Biochemist: The target is a PemK/MazF family toxin from an Aureimonas type II toxin-antitoxin system: MLTAISSATLLRRSPSGTAKRTRRATPIFRRGDIVRVPFPFVETNRTRNRPGLVVSNGTTSSRFGLLWVVMITGAGHEPWPEDVDVGPSHADFGLAIPSRIRVAKIAAISASQASLVGQIDKTILDAVMKRVRAIVGLD

The starting nanobody, numbered sequentially, is: QVQLQESGGGLVQPGGSLRLSCAASGSTSSISAMGWYRQAPGKQRELVAAIYDNGGTDYADSVKGRFTISRDNAKNTVYLQMNSLKPEDTAVYYCTAITARRRKAYWGQGTQVTVSS

Predicted complex (target, then binder):
């Protein structure tokens, strides 16, 4: 009877990733970071890599491996009331095009699937967090 | 603390090709993304292509299928192969890098690409 593969295979390399890429120490993600993460998309029935803004603190990532991420979308689409414009420095923040932060669209994403691509300014982050607090009923 | 040096721009006819290169030097060990933005006169900078430390890539819709980004990790250099160039690709092309330490973009000085008969 085959068992398996050995337990060694099940134990497998630790979390590894290092064998595959020249990645350095994984960054500790912080609130205000802009990341590329897989988001599910209904119209394609698949996930797509999209920009998002981290709104969770670093403890969520370090203890649970998760980020709470609000979606970032292009500024050419119809605005929603809770959107926050990123302004003319979008490229300094690592965003591809003029963008809005769509605070009403939030997801929990594995931190291991995220790539750091930038960070927004504190003024923009404060505006986003004000809307997050209103959405969750903390005023 | 990261310096970026671009090369490979120039004048080319519509339908032609160019290959841009960007070498990163300095404190490169924490680079999480590199890429290319472009800016035409009177317009904001827009992403052309990016490559991330997990190997993923992104392209602007206007260049998909024509441009390819690639990376030589040993040299901390990224390349942009630009095929089937069109007049609307005319812009200054800037290399960029993001590091975990700074979390904002470092920028090269830019290289002009002109697509014109």
């Amino acid at each position: 009877m085959l068992t398996a593969i050995s337990s060694a295979t099940l134990l497998r390399r630790s979390p590894s990733g290092t064998a595959k890429r020249t990645r350095r120490a994984t960054p500790i993600f912080r609130r205000g970071d802009i990341v590329r993460v897989p988001f599910p998309f209904v119209e394609t029935n698949r996930t797509r890599n999209r920009p998002g803004l981290v709104v969770s603190n670093g403890t969520t990532s370090s203890r649970f491996g998760l980020l709470w991420v609000v979606m970032i979308t292009g500024a050419g689409h119809e605005p929603w009331p809770e959107d926050v414009d990123v302004g003319p420095s979008h490229a300094d923040f690592g965003l591809a095009i003029p963008s809005r932060i769509r605070v009403a669209k939030i997801a929990a994403i594995s931190a291991s699937q995220a790539s750091l691509v930038g960070q927004i300014d504190k003024t923009i982050l404060d505006a986003v967090m004000k809307r997050v607090r209103a959405i969750v009923g903390l005023d | 603390q990261v310096q970026l040096q671009e090369s490979g721009g120039g004048l080319v006819q519509p339908g032609g090709s160019l290959r841009l290169s960007c070498a990163a030097s300095g404190s490169t060990s924490s680079i999480s993304a590199m890429g290319w933005y472009r800016q035409a006169p009177g317009k904001q900078r827009e992403l052309v292509a990016a490559i991330y430390d997990n190997g993923g890539t992104d392209y602007a819709d206007s260049v998909k299928g024509r441009f390819t980004i690639s990376r030589d990790n040993a040299k901390n250099t990224v390349y942009l192969q630009m095929n089937s160039l069109k007049p609307e690709d005319t812009a200054v092309y800037y290399c960029t890098a993001i590091t975990a330490r700074r979390r904002k973009a470092y920028w090269g000085q830019g290289t002009q690409v002109t697509v014109s008969s």

Structural biologist: All structures and binding effects here are computed, not measured.

Biochemist: The first round is R103→S, in CDR3. What does the arginine touch?

Structural biologist: It forms a salt bridge with the target's D33, hydrogen-bonds to the I28 and Q119 backbones, and contacts L116 and the like-charged R30. With serine, predicted binding is greatly reduced, and no reliable pose emerges. Serine presumably lacks the necessary reach and charge.

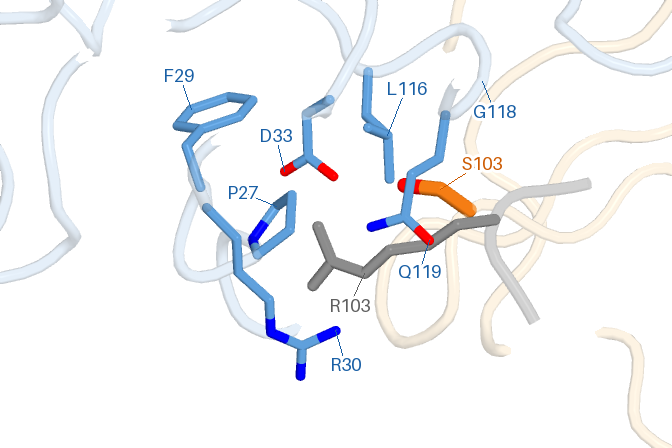
R103→S overlaid on the earlier pose near target R30, D33 and Q119, with the old side chain gray, the new one orange and target residues blue. Each close-up shows one of several predicted models, with close polar atoms joined by dashes; the description keeps to bonds found in a majority of the models.

Biochemist: What about S29→N, in CDR1?

Structural biologist: The serine only grazes the target's R24. Predicted binding is essentially unchanged. The pose shifts and asparagine finds no lasting partner, suggesting this position contributes little.

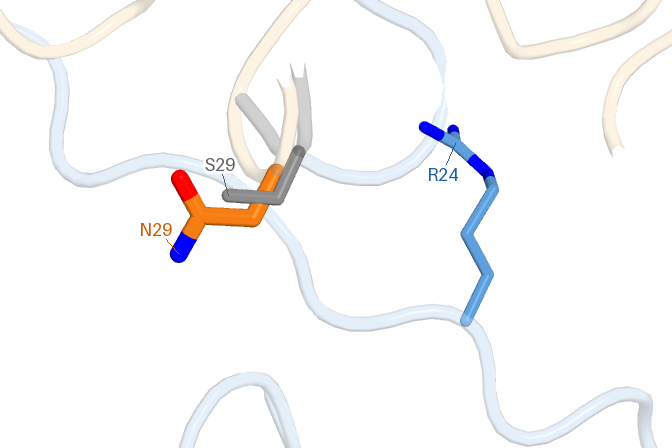
S29→N beside target R24.

Biochemist: And I98→W, in CDR3?

Structural biologist: Isoleucine rests against V117 and G118 on a target strand. The mutation is predicted to diminish binding sharply. Tryptophan keeps only G118 and the pose moves, costing the binder its S32 hydrogen bond to target L116, Y52's contact with R36 and R103's packing against D33. The ring is probably too bulky.

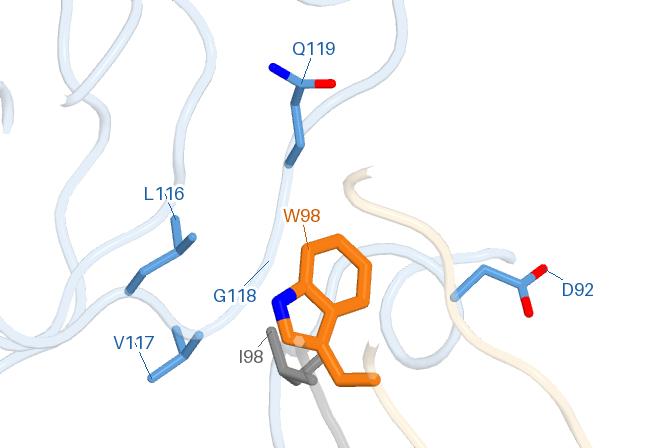
I98→W near target V117 and G118.

Biochemist: How does N54→D, in CDR2, fare?

Structural biologist: The asparagine hydrogen-bonds to the target's S115. Predicted binding is much reduced, with no dependable placement of the binder. Aspartate has a similar shape but is charged and cannot donate a side-chain hydrogen bond, and either difference could matter.

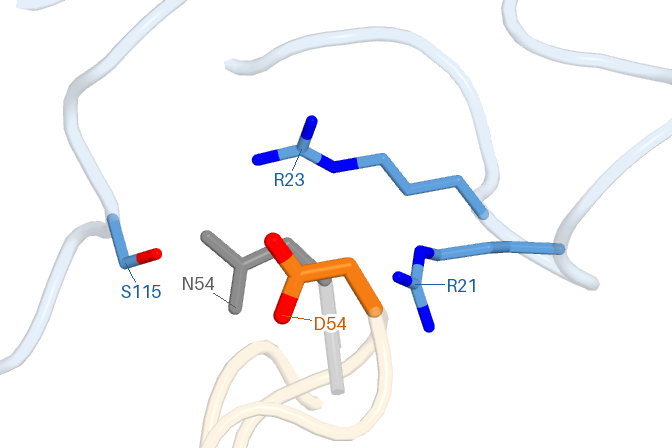
N54→D superimposed on the earlier pose near target R21, R23 and S115.

Biochemist: And N54→S, at that same contact with target S115?

Structural biologist: This too is predicted to diminish binding greatly, leaving the pose uncertain. Serine is neutral but shorter, so charge alone cannot explain both results. The site seems to need the amide's particular reach and bonding pattern.

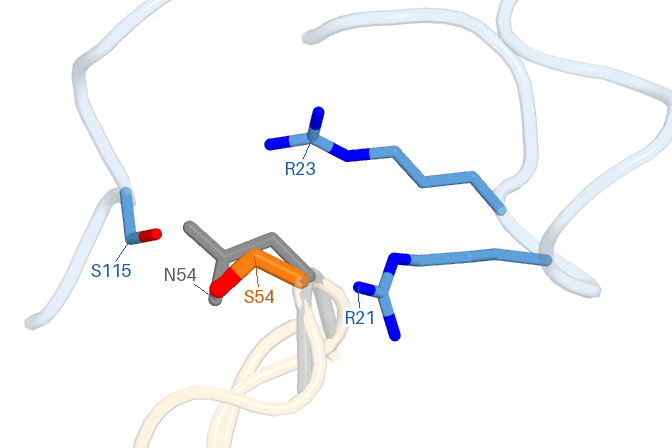
N54→S overlaid on the earlier pose near target R21, R23 and S115.

Biochemist: What happens with I98→A, where isoleucine meets target V117 and G118?

Structural biologist: Predicted binding is severely reduced, and no convincing complex forms. A lone methyl group likely leaves a gap against the strand.

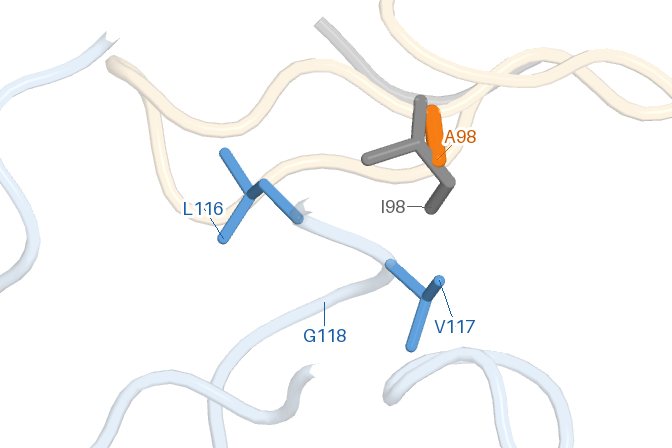
I98→A superimposed on the earlier pose beside target L116, V117 and G118.

Biochemist: The next round is D58→Y, in CDR2.

Structural biologist: Aspartate lies against the target's R36 and forms a salt bridge with it. Tyrosine is predicted to diminish binding substantially, with no trustworthy pose. An aromatic ring can stack on arginine, but here it apparently cannot replace the charge pair.

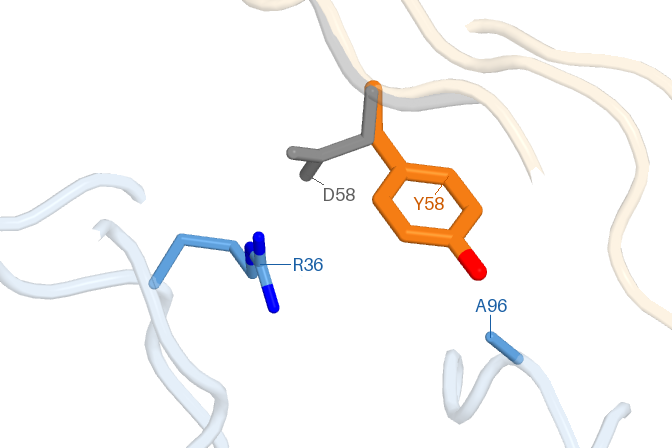
D58→Y overlaid on the earlier pose near target R36 and A96.

Biochemist: What about Y52→E, also in CDR2?

Structural biologist: The tyrosine lies across the target's R36, S115 and V117. Predicted binding is heavily reduced, and the binder has no clear placement. Glutamate might pair with R36, but it probably cannot cover this partly hydrophobic patch as the ring does.

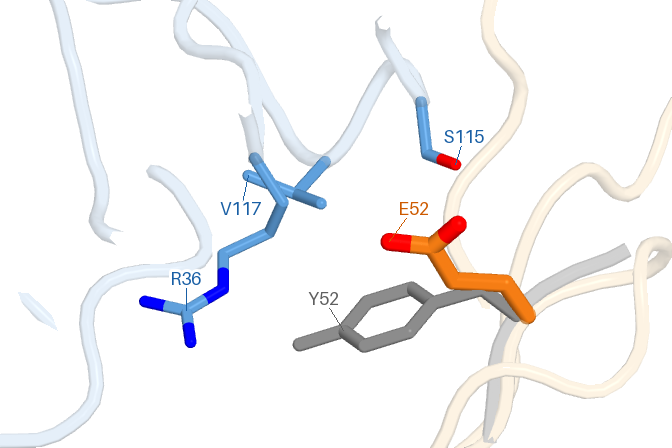
Y52→E superimposed on the earlier pose near target R36, S115 and V117.

Biochemist: And S29→V, where serine just brushes target R24?

Structural biologist: It leaves predicted binding about the same. Like asparagine, valine makes no persistent contact, which fits a position at the interface's edge. The starting design remains the running best.

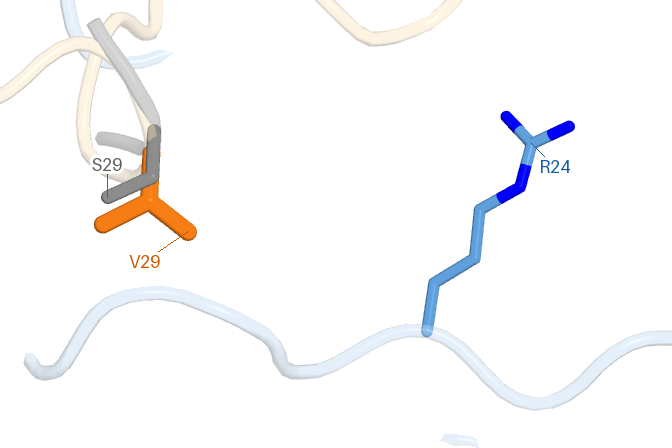
S29→V beside target R24.

Biochemist: How about R103→W?

Structural biologist: That replaces the arginine bonded to target D33, I28 and Q119. Predicted binding is greatly reduced, without a credible pose. Neither a small nor a large neutral residue substitutes, suggesting that arginine's charge and flexible reach matter.

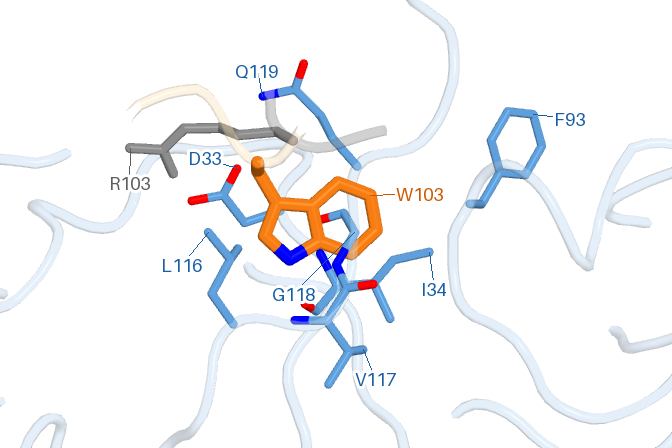
R103→W overlaid on the earlier pose near target D33, L116 and Q119.

Biochemist: Next comes S32→K, in CDR1.

Structural biologist: Serine touches the target's L116 and hydrogen-bonds to its backbone. Lysine is predicted to boost binding, and this becomes the running best. It keeps the L116 contact but not the hydrogen bond. Elsewhere, binder Y37 gains a hydrogen bond to the target's G94 backbone and I98 reaches L116, while Y52 loses V117. The benefit may come from this resettling, or from lysine's long hydrocarbon stem suiting leucine.

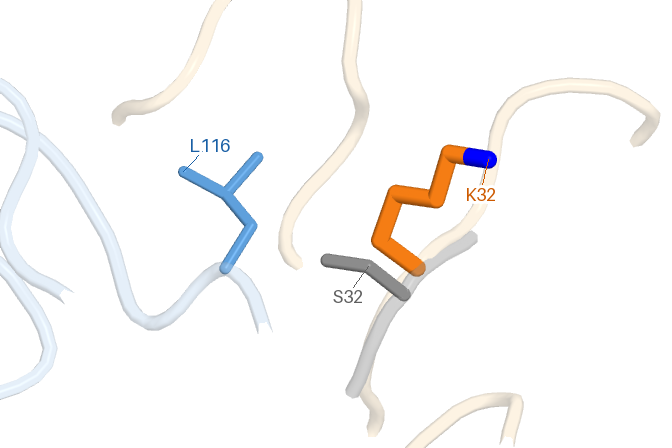
S32→K beside target L116.

Biochemist: What does R103→S do with K32 in place?

Structural biologist: The arginine still bonds to target D33, I28 and Q119. Once more, predicted binding is sharply reduced and the pose is unresolved. K32 apparently cannot compensate for losing that network.

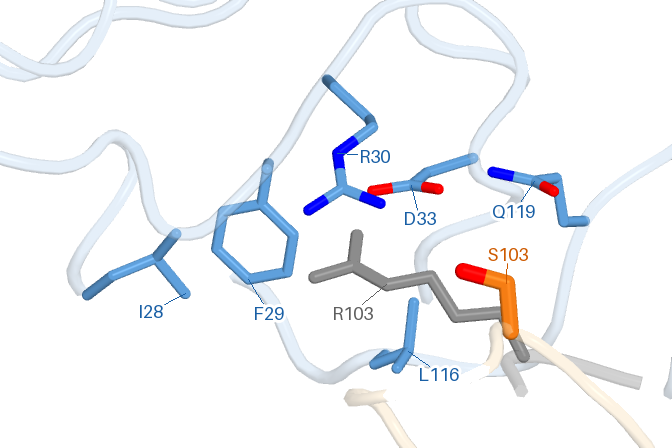
R103→S superimposed on the earlier pose near target I28, D33 and Q119.

Biochemist: And I98→R?

Structural biologist: Isoleucine now touches target L116, V117 and G118. Predicted binding is reduced. Arginine keeps G118 and hydrogen-bonds to the D92 backbone, but the binder loses Y37's bond to G94 and the contacts of Y52 and N54 with S115. The new bond probably fails to repay the lost hydrophobic fit.

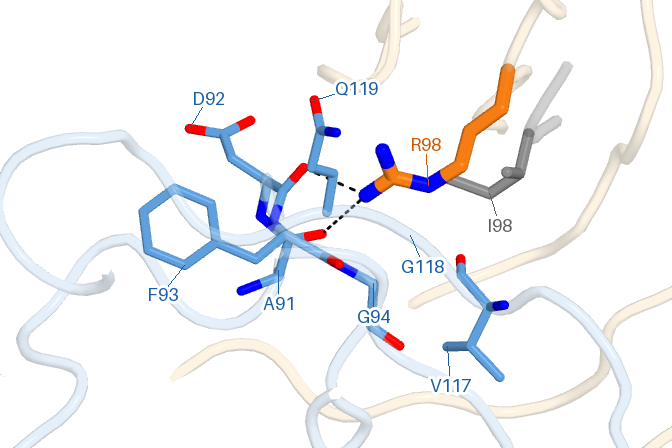
I98→R near target D92, V117 and G118.

Biochemist: What about T57→I, in CDR2?

Structural biologist: Threonine hydrogen-bonds to the target's R36 through its own backbone. Predicted binding is improved, so I57 joins K32 in the running best. Isoleucine makes the same backbone bond, and the contacts do not explain the gain.

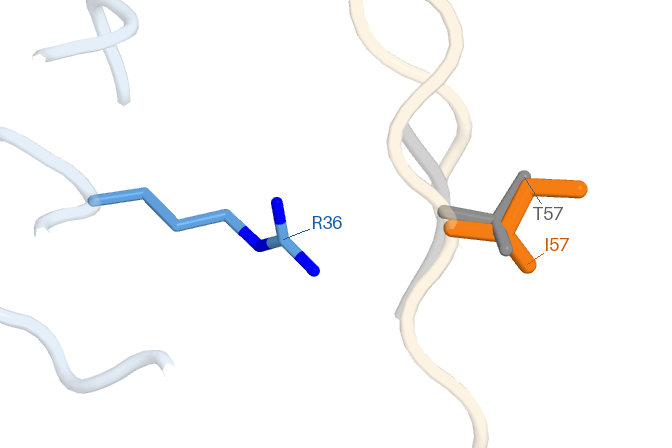
T57→I beside target R36.

Biochemist: How does I98→R fare on this background?

Structural biologist: Isoleucine still sits against target L116, V117 and G118, and the mutation is again predicted to diminish binding. Arginine touches G118 and hydrogen-bonds to the A91, D92 and V117 backbones. However, binder Y52 loses target R36, R103 loses its backbone bond to Q119, and K104 loses I120. Accommodating the long side chain seems to disturb other contacts.

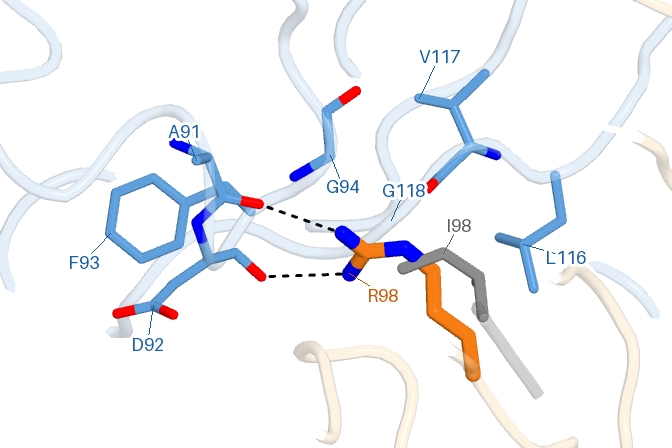
I98→R near target A91, D92, V117 and G118.

Biochemist: And I98→V, against the same stretch from target L116 to G118?

Structural biologist: Predicted binding is greatly reduced, and no reliable pose remains. Valine is just one carbon smaller. Since smaller, bulkier and charged replacements all lose ground, the site appears to need isoleucine's particular shape.

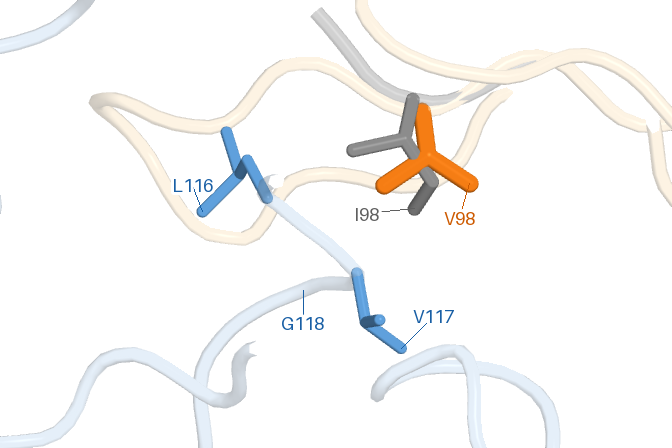
I98→V overlaid on the earlier pose beside target L116, V117 and G118.

Biochemist: What happens with A33→R, in the binder's CDR1?

Structural biologist: Alanine makes only glancing contact with the target's L116. Arginine is predicted to boost binding and is kept in the running best. It lies against target G94 and V117 and hydrogen-bonds to the G94 backbone. Its length likely lets it span from strand to loop, a gap alanine cannot cross.

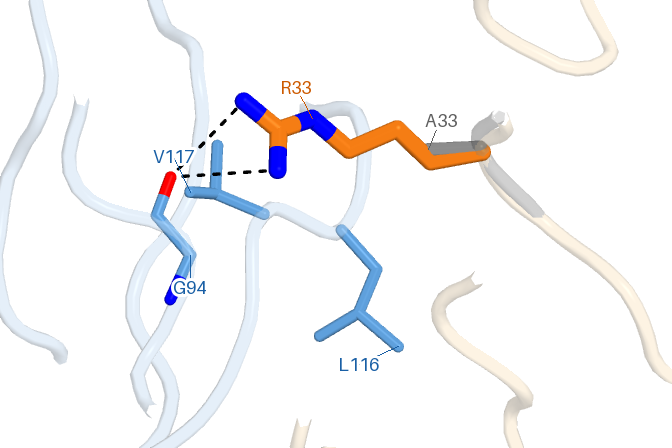
A33→R near target G94, L116 and V117.

Biochemist: Which design is best overall?

Structural biologist: The one carrying S32→K + T57→I + A33→R. Its predicted binding is greatly improved over the start, and its interface is modelled with confidence.

Its sequence is: QVQLQESGGGLVQPGGSLRLSCAASGSTSSIKRMGWYRQAPGKQRELVAAIYDNGGIDYADSVKGRFTISRDNAKNTVYLQMNSLKPEDTAVYYCTAITARRRKAYWGQGTQVTVSS

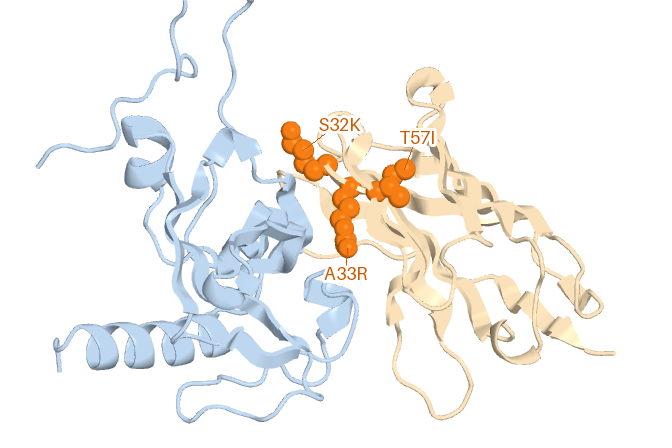
The final complex, with the target pale blue, the binder pale orange and side chains that differ from the start as orange spheres.

Biochemist: So what does this target want from a binder?

Structural biologist: The predictions favor close coverage of the target strand from S115 to Q119, with charge pairs alongside. On the binder, that means isoleucine at 98 against L116 through G118, tyrosine at 52 over R36, S115 and V117, and asparagine at 54 bonding to S115. R103 pairs with target D33, and D58 with target R36.

They also favor lysine at 32 against L116, arginine at 33 reaching the G94 backbone and, for unclear reasons, isoleucine at 57. Binder Y37, Q44, R45, L47, K104, A105 and W107 hold the target's helix and loop from H90 to A96, with K104 also pairing with D121, though no round tests them. Position 29 tolerates both replacements tried.

The changes to avoid are removing the charge at 58 or 103, trading the ring at 52 for an acid, and altering the fit at 54 or 98, where even conservative mutations are predicted to diminish binding greatly.